Target, the Ner winged helix-turn-helix DNA-binding domain-containing protein from Gammaproteobacteria (possibly one domain of it): MNHDQIKKALHDKGLTFTALAKASGKKYQTLTACSMRKVTSKPCALIIAAGLGMDVNEVFPDVEQYKSKSRKELTTGSLDKAKAALKKANLEVAVA
Starting binder, a nanobody of 112 residues, numbered sequentially along the chain: EVQLVESGGGLVQAGGSLRLSCVASGITIKNRILAWYRQPPGNERDWVATIMNGLLLYADSVKGRFTVSRDNAKNTLYLQMNSLEPEDTATYYCWDAQRDIWGQGTLVTVSS

The two are predicted to dock like this:
């Protein structure tokens, strides 16, 4: 999705980038820069995707850094690093 | 009409625990963005925690001590507060990000 599509989809859910900033402790400018692809930030991309109720790879299919590795590329160390990075950004994935 | 009503506040000693509740009416809390804020005496409201679909988010000051959760059947948001400190003394508010609606707040006092 491009920035204009993301903004419209948020508004269709009664949300804005301002509301996401308030709900996440992130700066408005950081969230909009992530949406515009001016910066790469997995925590911000996850927040935007969560606001849309979508998977991050559906919203940002063009950003390789957000993609999960295949099963044969995953190692215990890679998974532990990914979990540590999310925890360091004060993010937790809710268990469905 | 959307309403949020907090409860579960009170006086607790340092190191203690409390669970706050926020009961919603006029909306279904499933798939909504709901947050806890707190306002210490004489200070501005500070963000505490948010539940956002598949994410739980916490302020640095409460991470590892507080847990946000919801019960969709009871239409209720929870804040489990453990290892409470005097600095946690505040009025705690529930907030719906989509309607920009606040509850009336519930007072938590943590004594040393």
């Amino acid at each position: 999705m491009n920035h204009d599509q993301i903004k419209k989809a948020l508004h269709d859910k009664g949300l804005t980038f301002t509301a996401l900033a308030k709900a996440s402790g992130k700066k408005y400018q950081t969230l909009t820069a992530c949406s515009m692809r001016k910066v790469t930030s997995k925590p911000c991309a996850l927040i935007i995707a969560a606001g849309l109720g979508m998977d991050v790879n559906e919203v940002f299919p063009d950003v390789e850094q957000y993609k999960s590795k295949s099963r044969k590329e995953l190692t215990t160390g890679s998974l532990d690093k990914a979990k540590a990075a999310l925890k360091k950004a004060n993010l937790e994935v809710a268990v469905a | 009409e959307v309403q949020l009503v907090e409860s579960g506040g009170g006086l607790v000693q340092a190191g203690g625990s409390l669970r706050l509740s926020c009961v919603a009416s006029g909306i279904t809390i499933k798939n909504r963005i709901l947050a806890w804020y707190r306002q210490p005496p004489g200070n501005e409201r500070d963000w505490v925690a948010t539940i956002m679909n598949g994410l739980l988010l916490y302020a640095d000051s409460v991470k590892g001590r507080f847990t946000v959760s919801r019960d969709n059947a009871k239409n209720t948001l929870y804040l489990q507060m453990n290892s409470l400190e005097p600095e946690d003394t505040a009025t705690y508010y529930c907030w719906d990000a989509q309607r920009d609606i606040w509850g009336q707040g519930t007072l938590v006092t943590v004594s040393s």

Where does this nanobody sit on the target? It covers a patch of mixed character. The target's Leu20, Leu46, Ile47 and Ala50 form a greasy surface, met by the binder's Met52, Leu55 and Leu57. Beside it, the binder's Trp47 and Trp95 lie against the target's Ala23, and Tyr37 and Thr50 reach backbone groups of Lys22 and Ala23. The binder's Ile33 and Gln98 meet the target's Leu15, with Lys13 close by. At another edge, the second binding loop runs along the target's tail, from Asn90 to Ala94.

How is any of this known? Structures and binding effects alike are computed by a structure prediction model, not measured, so whether any of these designs really binds is unknown.

Each variant below is compared with the incumbent, the best design so far, which at first is the starting binder.

## Ile33 to arginine

What does a long, charged side chain do in the first binding loop? The variant is p.Ile33Arg. In the incumbent, Ile33 rests against the target's Leu15, one hydrophobic residue on another.

The modelled interface deteriorates greatly, and the incumbent stays. The model finds no reliable placement for this variant, so its new contacts cannot be read. A likely reason is that arginine brings charge and bulk to a spot that offers a greasy partner.

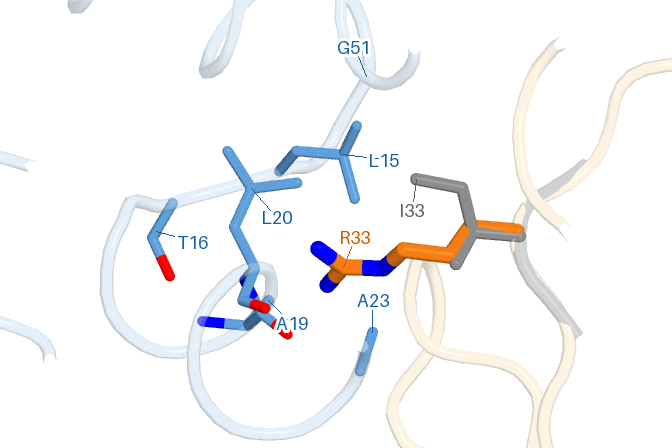
Close-up of p.Ile33Arg laid onto the earlier design's pose, with the old side chain in gray, the new one in orange and target residues including Leu15, Leu20 and Ala23 in blue. In every panel, a dashed line is a polar contact in that particular model; the text follows the consensus of the predictions, so the two can differ.

## Gly54 to glutamate with Leu57 to phenylalanine

Can the second binding loop take a charge and a larger ring together? The variant is p.Gly54Glu + p.Leu57Phe. Gly54 shares a backbone-to-backbone hydrogen bond with the target's Ala94, while Leu57 packs against Ile47 and Leu91.

This pair is expected to be a weaker binder, and the incumbent stays. Glu54 keeps the backbone bond, and Phe57 keeps both partners and adds Ser24. Elsewhere, though, the binder's Leu55 loses Ile47 and Gln98 loses its hydrogen bond to the backbone of Lys13. Those losses may matter, but the pair cannot show which change is responsible.

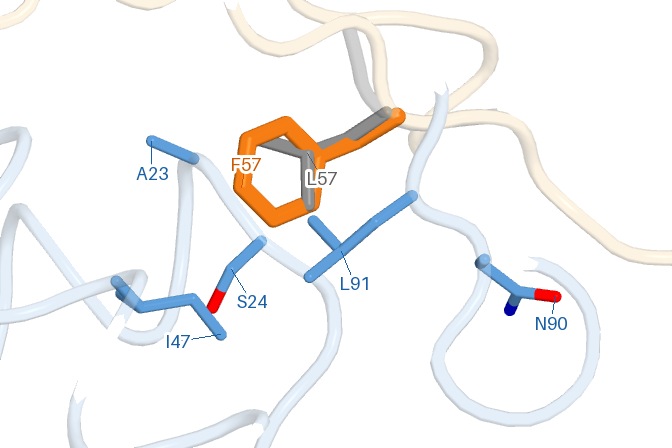
Close-up of p.Leu57Phe, with the target's Ser24, Ile47 and Leu91 among the residues drawn.

## Asp100 to lysine

What if a charge in the third binding loop is reversed? The variant is p.Asp100Lys. Asp100 forms a salt bridge with the target's Lys22.

The modelled interface stays about level, so the incumbent is kept. Lys100 gives up the salt bridge and makes only fleeting contact with the target's Gly14 and Thr16. Because losing an attraction between opposite charges costs so little here, that salt bridge probably contributes little to the predicted binding.

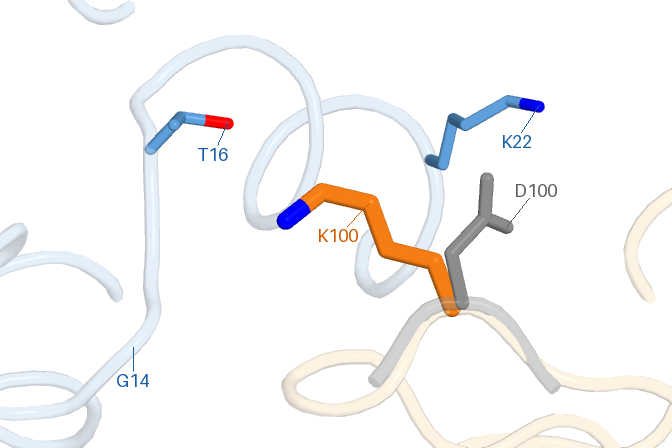
Close-up of p.Asp100Lys, with the target's Gly14, Thr16 and Lys22 drawn.

## Ile33 to tyrosine with Trp95 to isoleucine

Can an aromatic ring be added in one loop while another is removed from a different loop? The variant is p.Ile33Tyr + p.Trp95Ile. Ile33 touches the target's Leu15, and the broad face of Trp95 covers Lys22 and Ala23.

The double variant is predicted to bind less well, and the incumbent stays. Tyr33 keeps Leu15 and gains Gly51, including a hydrogen bond to its backbone. Ile95 still meets Lys22 but no longer Ala23, and the binder's Trp47 loses Ala23 as well. The smaller side chain at 95 may leave this area less well covered, though the two changes are not separated.

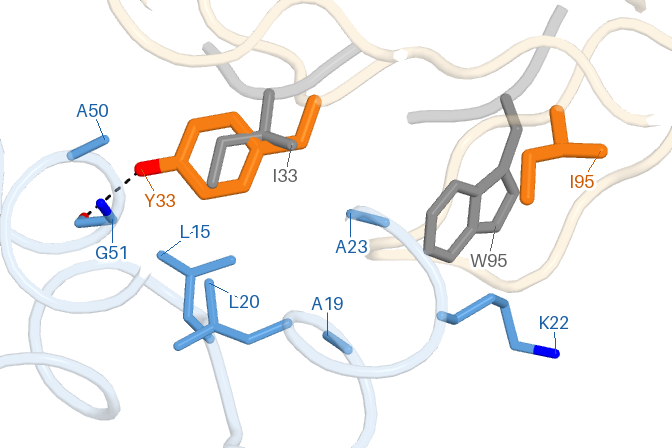
Close-up of p.Ile33Tyr + p.Trp95Ile, with the target's Leu15, Lys22, Ala23 and Gly51 among the residues drawn.

## Thr50 to phenylalanine

Is there room for a large ring at position 50? The variant is p.Thr50Phe. The Thr50 side chain hydrogen-bonds to the backbone of the target's Ala23 and also packs against that residue.

A much weaker binder is expected, and the incumbent stays. With no dependable pose, the contacts of Phe50 remain unknown. Phenylalanine is far larger than threonine and has no hydroxyl to replace the lost hydrogen bond, which is probably enough to upset a close contact.

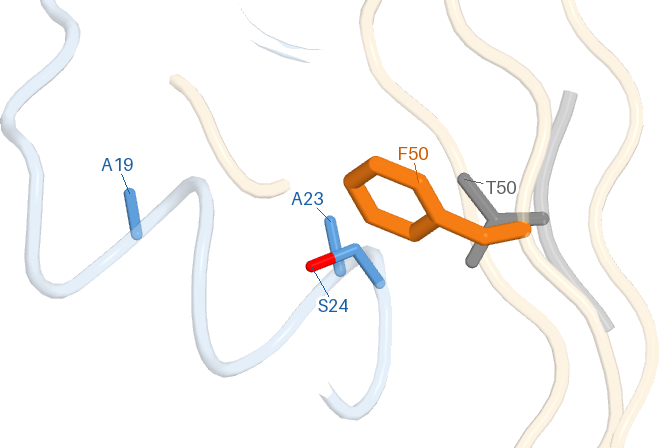
Close-up of p.Thr50Phe laid onto the earlier design's pose, with the target's Ala19, Ala23 and Ser24 drawn.

## Arg32 to glutamine

Does a residue with no lasting contact matter? The variant is p.Arg32Gln. Arg32 lies in the first binding loop and has no steady partner on the target.

The modelled interface improves, and this variant becomes the incumbent. Gln32 does not touch the target steadily either. Nearby, the binder's Gln98 gains packing against Gly14 but loses its hydrogen bond to the backbone of Lys13. The contacts do not explain the gain.

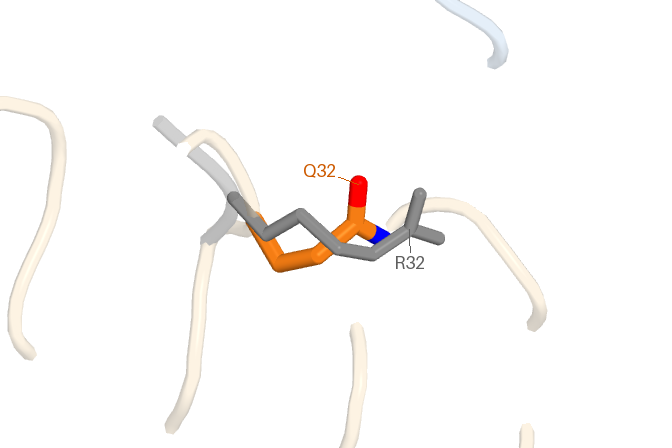
Close-up of p.Arg32Gln, where no target residue is close enough to be drawn.

## Thr50 to serine with Gln98 to asparagine

What happens when two polar side chains are both trimmed? The variant is p.Thr50Ser + p.Gln98Asn. Thr50 bonds to the backbone of the target's Ala23 and packs on it, and Gln98 lies against Gly14 and Leu15.

The pair is expected to be a stronger binder and replaces the incumbent. Ser50 keeps the hydrogen bond without the packing. Asn98 keeps Leu15 and bonds to the backbone of Lys13. The binder's Met52 moves from Ala50 and Gly51 towards Ala23 and Ser24, and Asp100 loses its salt bridge with Lys22. Shorter polar side chains may suit these spots better, but the gain cannot be divided between the two changes.

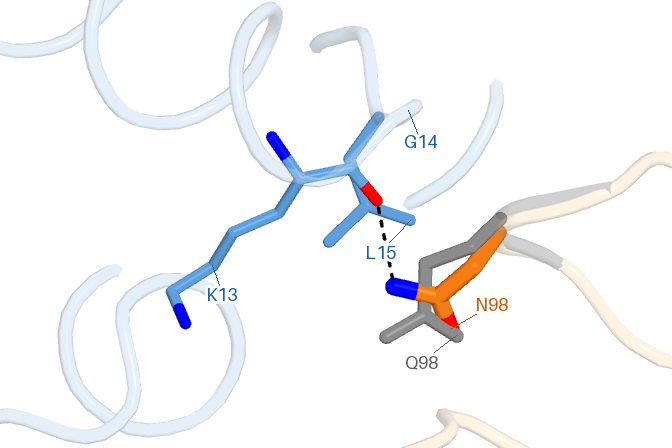
Close-up of p.Gln98Asn, the old binder laid onto the new pose, with the target's Lys13, Gly14 and Leu15 drawn.

## Ile33 to valine

How much does one carbon matter at position 33? The variant is p.Ile33Val. Ile33 still packs against the target's Leu15.

The modelled interface improves again, and the incumbent now carries Val33. Valine keeps the contact with Leu15, and the binder's Met52 regains Ala50. The slightly smaller side chain probably fits better while staying hydrophobic.

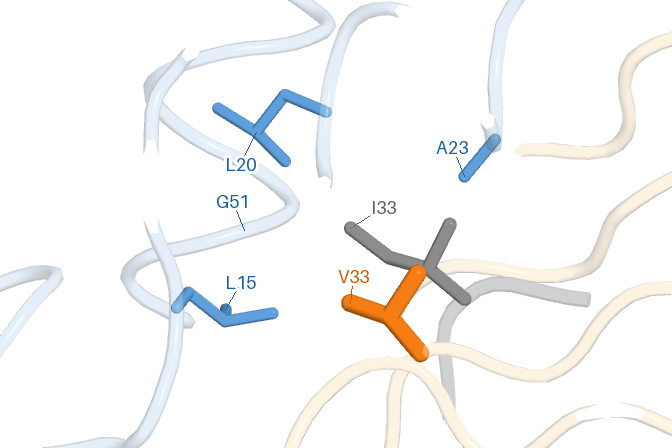
Close-up of p.Ile33Val, with the target's Leu15, Leu20, Ala23 and Gly51 drawn.

## Gly54 to serine

Does a small hydroxyl help beside the target's tail? The variant is p.Gly54Ser. In the incumbent, Gly54 only grazes Val93 and Ala94.

Predicted binding is essentially unchanged, so the incumbent stays. Ser54 makes no steady contact. With so little touching at this position, a small polar group probably has nothing to work with.

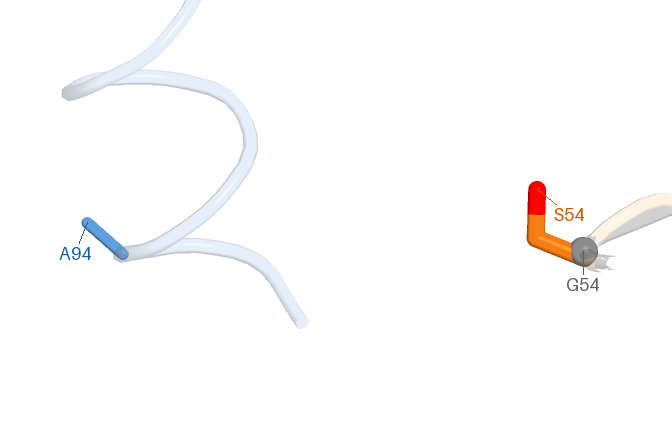
Close-up of p.Gly54Ser, with the target's Ala94 drawn.

## Asn98 to aspartate

Would a negative charge suit the neighbourhood of a target lysine? The variant is p.Asn98Asp. The Asn98 side chain hydrogen-bonds to the backbone of Lys13 and packs on Leu15.

The variant is expected to be a weaker binder, and the incumbent stays. Asp98 does form a salt bridge with Lys13 and keeps Leu15, and the backbone of the binder's Asn31 gains a hydrogen bond to Lys13. What disappears is the side chain's bond to the Lys13 backbone. The neutral amide may simply suit this spot better than a charge.

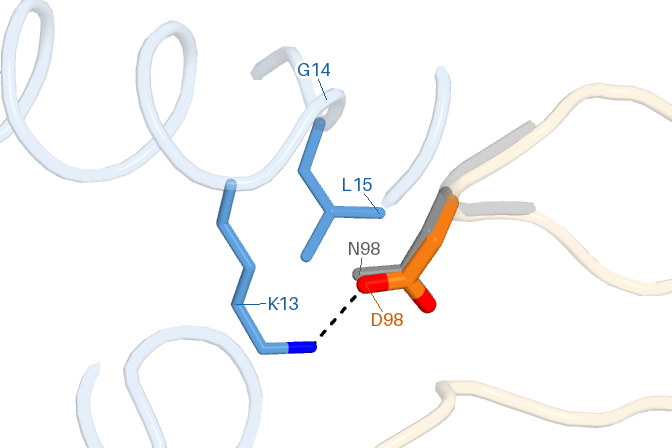
Close-up of p.Asn98Asp, with the target's Lys13, Gly14 and Leu15 drawn.

## Leu56 to aspartate with Leu57 to phenylalanine

Can two neighbouring leucines be replaced by an acid and a ring? The variant is p.Leu56Asp + p.Leu57Phe. Leu56 packs on the target's Ala94, and Leu57 on Ser24 and Ile47.

The modelled interface deteriorates severely, leaving the incumbent in place. Asp56 has no steady contact. Phe57 meets Ile47 and Ala50, but the binder's Leu55 loses Leu46, Ile47 and Ala50 altogether. Putting a charge in place of a greasy side chain may contribute, though the pair does not assign blame.

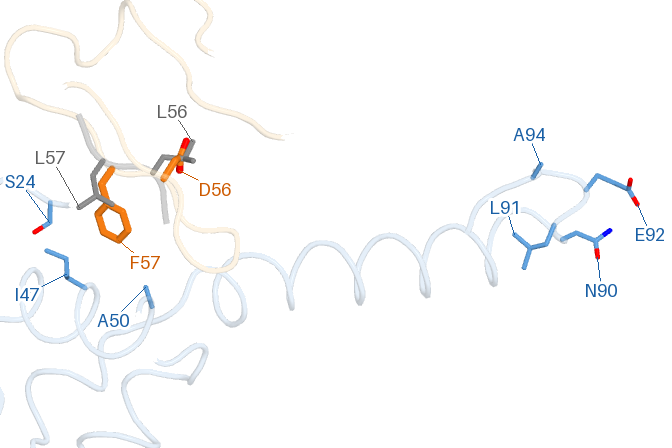
Close-up of p.Leu56Asp + p.Leu57Phe, with the target's Ser24, Ile47, Ala50 and Ala94 among the residues drawn.

## Leu57 to phenylalanine

What does the ring at position 57 do by itself? The variant is p.Leu57Phe. Leu57 touches the target's Ser24 and Ile47.

On its own, the change is still predicted to weaken binding, and the incumbent stays. Phe57 keeps Ile47 but not Ser24, the binder's Leu55 loses Ile47, and Ser50 gains packing on Ala23. The bulkier ring probably disturbs its neighbour Leu55, which loses Ile47 in every variant carrying Phe57. The drop is smaller than with Asp56 alongside, which hints that Asp56 does harm too.

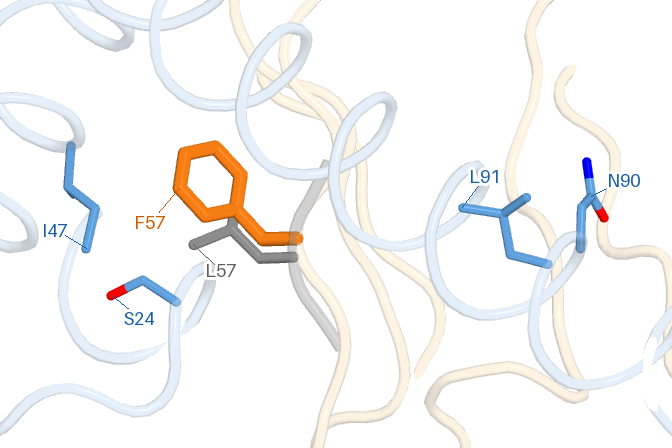
Close-up of p.Leu57Phe, with the target's Ser24, Ile47, Asn90 and Leu91 drawn.

## Gly54 to isoleucine

Could a greasy side chain find a partner on the tail? The variant is p.Gly54Ile. Gly54 makes only slight contact with the target's Val93 and Ala94.

No real shift in predicted strength follows, and the incumbent stays. Ile54 packs on Val93 and shares a backbone-to-backbone hydrogen bond with Ala94. These extra contacts probably sit at an edge where they add little.

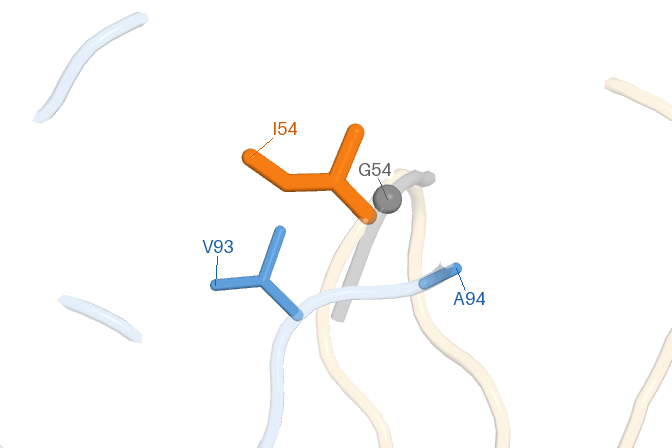
Close-up of p.Gly54Ile, with the target's Val93 and Ala94 drawn.

## Gly54 to alanine

And what of the smallest possible side chain there? The variant is p.Gly54Ala, again replacing a glycine that just brushes the target's Val93 and Ala94.

The modelled interface holds steady, without displacing the incumbent. Ala54 forms the backbone bond with Ala94, while the binder's Leu56 gains Glu92 and Lys63 gains Lys87. Contacts along this tail seem to carry little weight in the prediction.

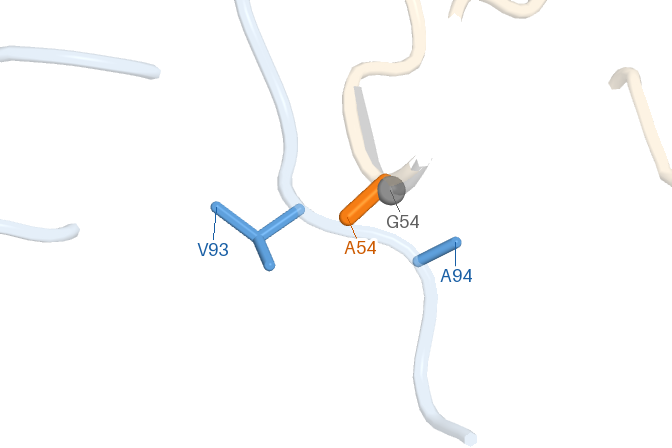
Close-up of p.Gly54Ala, with the target's Val93 and Ala94 drawn.

## Asn53 to glycine

Is the side chain at position 53 needed? The variant is p.Asn53Gly. Asn53 packs on the target's Ala50.

Predicted binding hardly moves, and the incumbent stays. Gly53, with no side chain, has no steady contact. The packing of Asn53 on Ala50 is therefore probably dispensable.

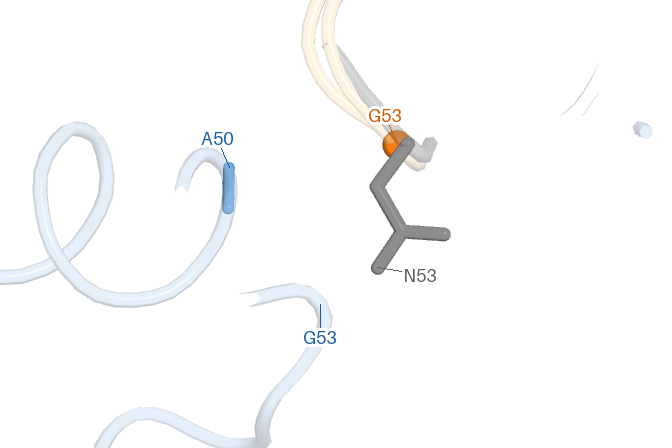
Close-up of p.Asn53Gly, with the target's Ala50 and Gly53 drawn.

## Gly54 to glutamate

How does the acid at position 54 behave without a partner change? The variant is p.Gly54Glu. Gly54 has only its light touch on the target's Val93 and Ala94.

The result is about equal to the incumbent, which stays. Glu54 makes the backbone bond with Ala94, but its side chain finds no steady partner. A charge is probably tolerated here because little depends on the side chain.

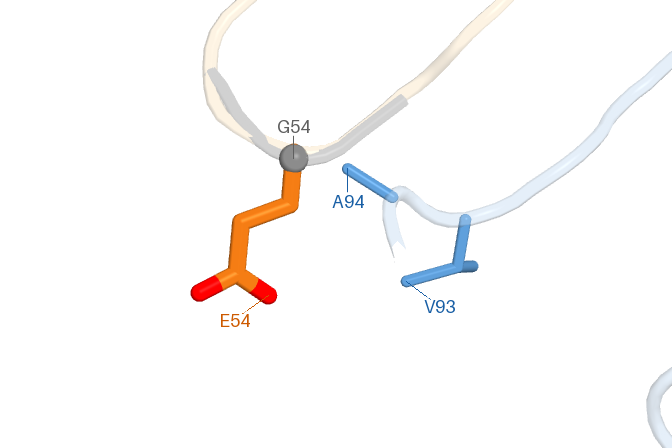
Close-up of p.Gly54Glu, with the target's Val93 and Ala94 drawn.

## Val33 to tryptophan

Could the largest side chain reach more of the greasy patch? The variant is p.Val33Trp. Val33 packs on the target's Leu15.

The variant is expected to be a far weaker binder, and the incumbent stays. Yet Trp33 touches Leu20, Ala23, Ile47, Ala50 and Gly51, and its side chain bonds to the backbone of Ala23. In exchange, the binder's Met52 loses Ala23 and Asn53 loses Ala50. The large ring system probably crowds out neighbours, so more contacts do not mean a better predicted fit.

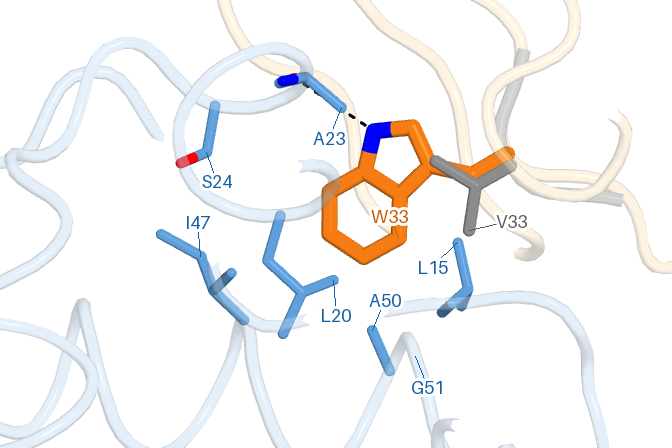
Close-up of p.Val33Trp, with the target's Leu15, Leu20, Ala23, Ile47 and Ala50 among the residues drawn.

## Tyr58 to alanine with Trp95 to phenylalanine

Can two aromatic residues be cut down at once? The variant is p.Tyr58Ala + p.Trp95Phe. Tyr58 has no steady contact in the incumbent, while Trp95 packs on the target's Ala19, Lys22 and Ala23.

The modelled interface deteriorates heavily, and the incumbent stays. The binder shifts on the target. Phe95 keeps only Lys22, Ala58 touches nothing steadily, and the Asn53 side chain gains a hydrogen bond to the backbone of Ala50. The smaller ring at 95 may cover too little, but the changes came together, so neither can be blamed alone.

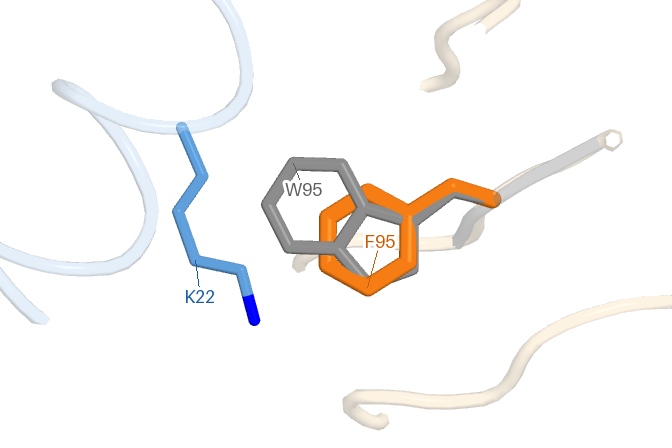
Close-up of p.Trp95Phe, the old binder laid onto the new pose, with the target's Lys22 drawn.

## Val33 to proline

Is a small, greasy residue enough at position 33, whatever its shape? The variant is p.Val33Pro. Val33 packs on the target's Leu15.

A far weaker binder is predicted, and the incumbent stays. Pro33 still meets Leu15, and the binder's Met52 gains Gly51. But Met52 loses Ala23, Leu55 loses Leu46, and Asn98 loses its bond to the backbone of Lys13. Proline's rigid ring probably alters the loop, disturbing residues around it.

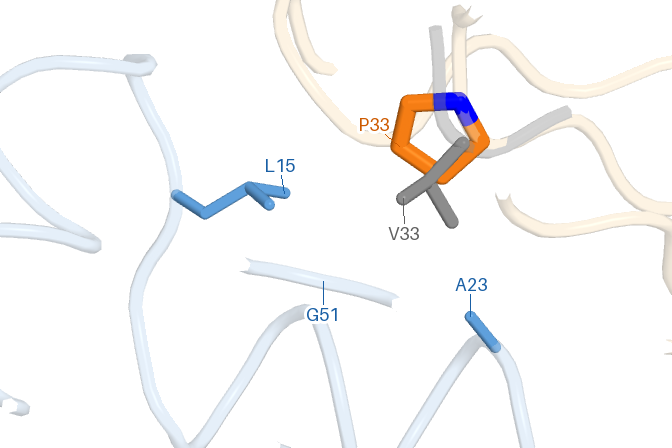
Close-up of p.Val33Pro, with the target's Leu15, Ala23 and Gly51 drawn.

## The best design

Which design stands at the end? It is the incumbent carrying p.Arg32Gln + p.Ile33Val + p.Thr50Ser + p.Gln98Asn, and its modelled interface is far better than that of the starting binder.

Best design: EVQLVESGGGLVQAGGSLRLSCVASGITIKNQVLAWYRQPPGNERDWVASIMNGLLLYADSVKGRFTVSRDNAKNTLYLQMNSLEPEDTATYYCWDANRDIWGQGTLVTVSS

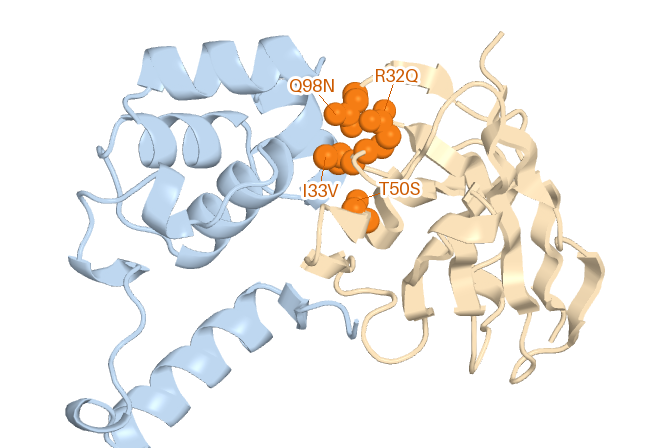
The whole final complex, with the target in pale blue, the binder in pale orange and the side chains that differ from the start as orange spheres.

## What this target wants from a binder

Which positions carry the interface? The predictions favor a compact, hydrophobic residue at 33, facing the target's Leu15. Valine does better than isoleucine, while arginine, tryptophan and proline all do far worse, so size, charge and backbone shape all seem to count. Leucine is preferred to phenylalanine at 57, where the larger ring goes with lost packing by Leu55.

Where do polar groups belong? Position 50 favors a small hydroxyl side chain that reaches the backbone of the target's Ala23, and phenylalanine should be avoided. At 98, asparagine bonded to the backbone of Lys13 is preferred to aspartate. Ser50 and Asn98 arrived together, so their separate shares are unknown.

What remains uncertain? Trp95 looks worth keeping for its broad cover of Lys22 and Ala23, and Leu56 for its greasy contact with Ala94, but replacements at both were tried only alongside other changes. Gln32 is favored without a visible reason. Met52 and Leu55 fill the centre of the greasy patch and were never changed themselves.

Where is there freedom? Position 54 accepts serine, isoleucine, alanine or glutamate with little predicted effect, and Asn53 can become glycine. Asp100 could become lysine in the starting binder at little cost. Overall, the predictions favor a close fit around the target's Leu15, Ala23 and Ile47 over bulk or charge added simply to gain contacts.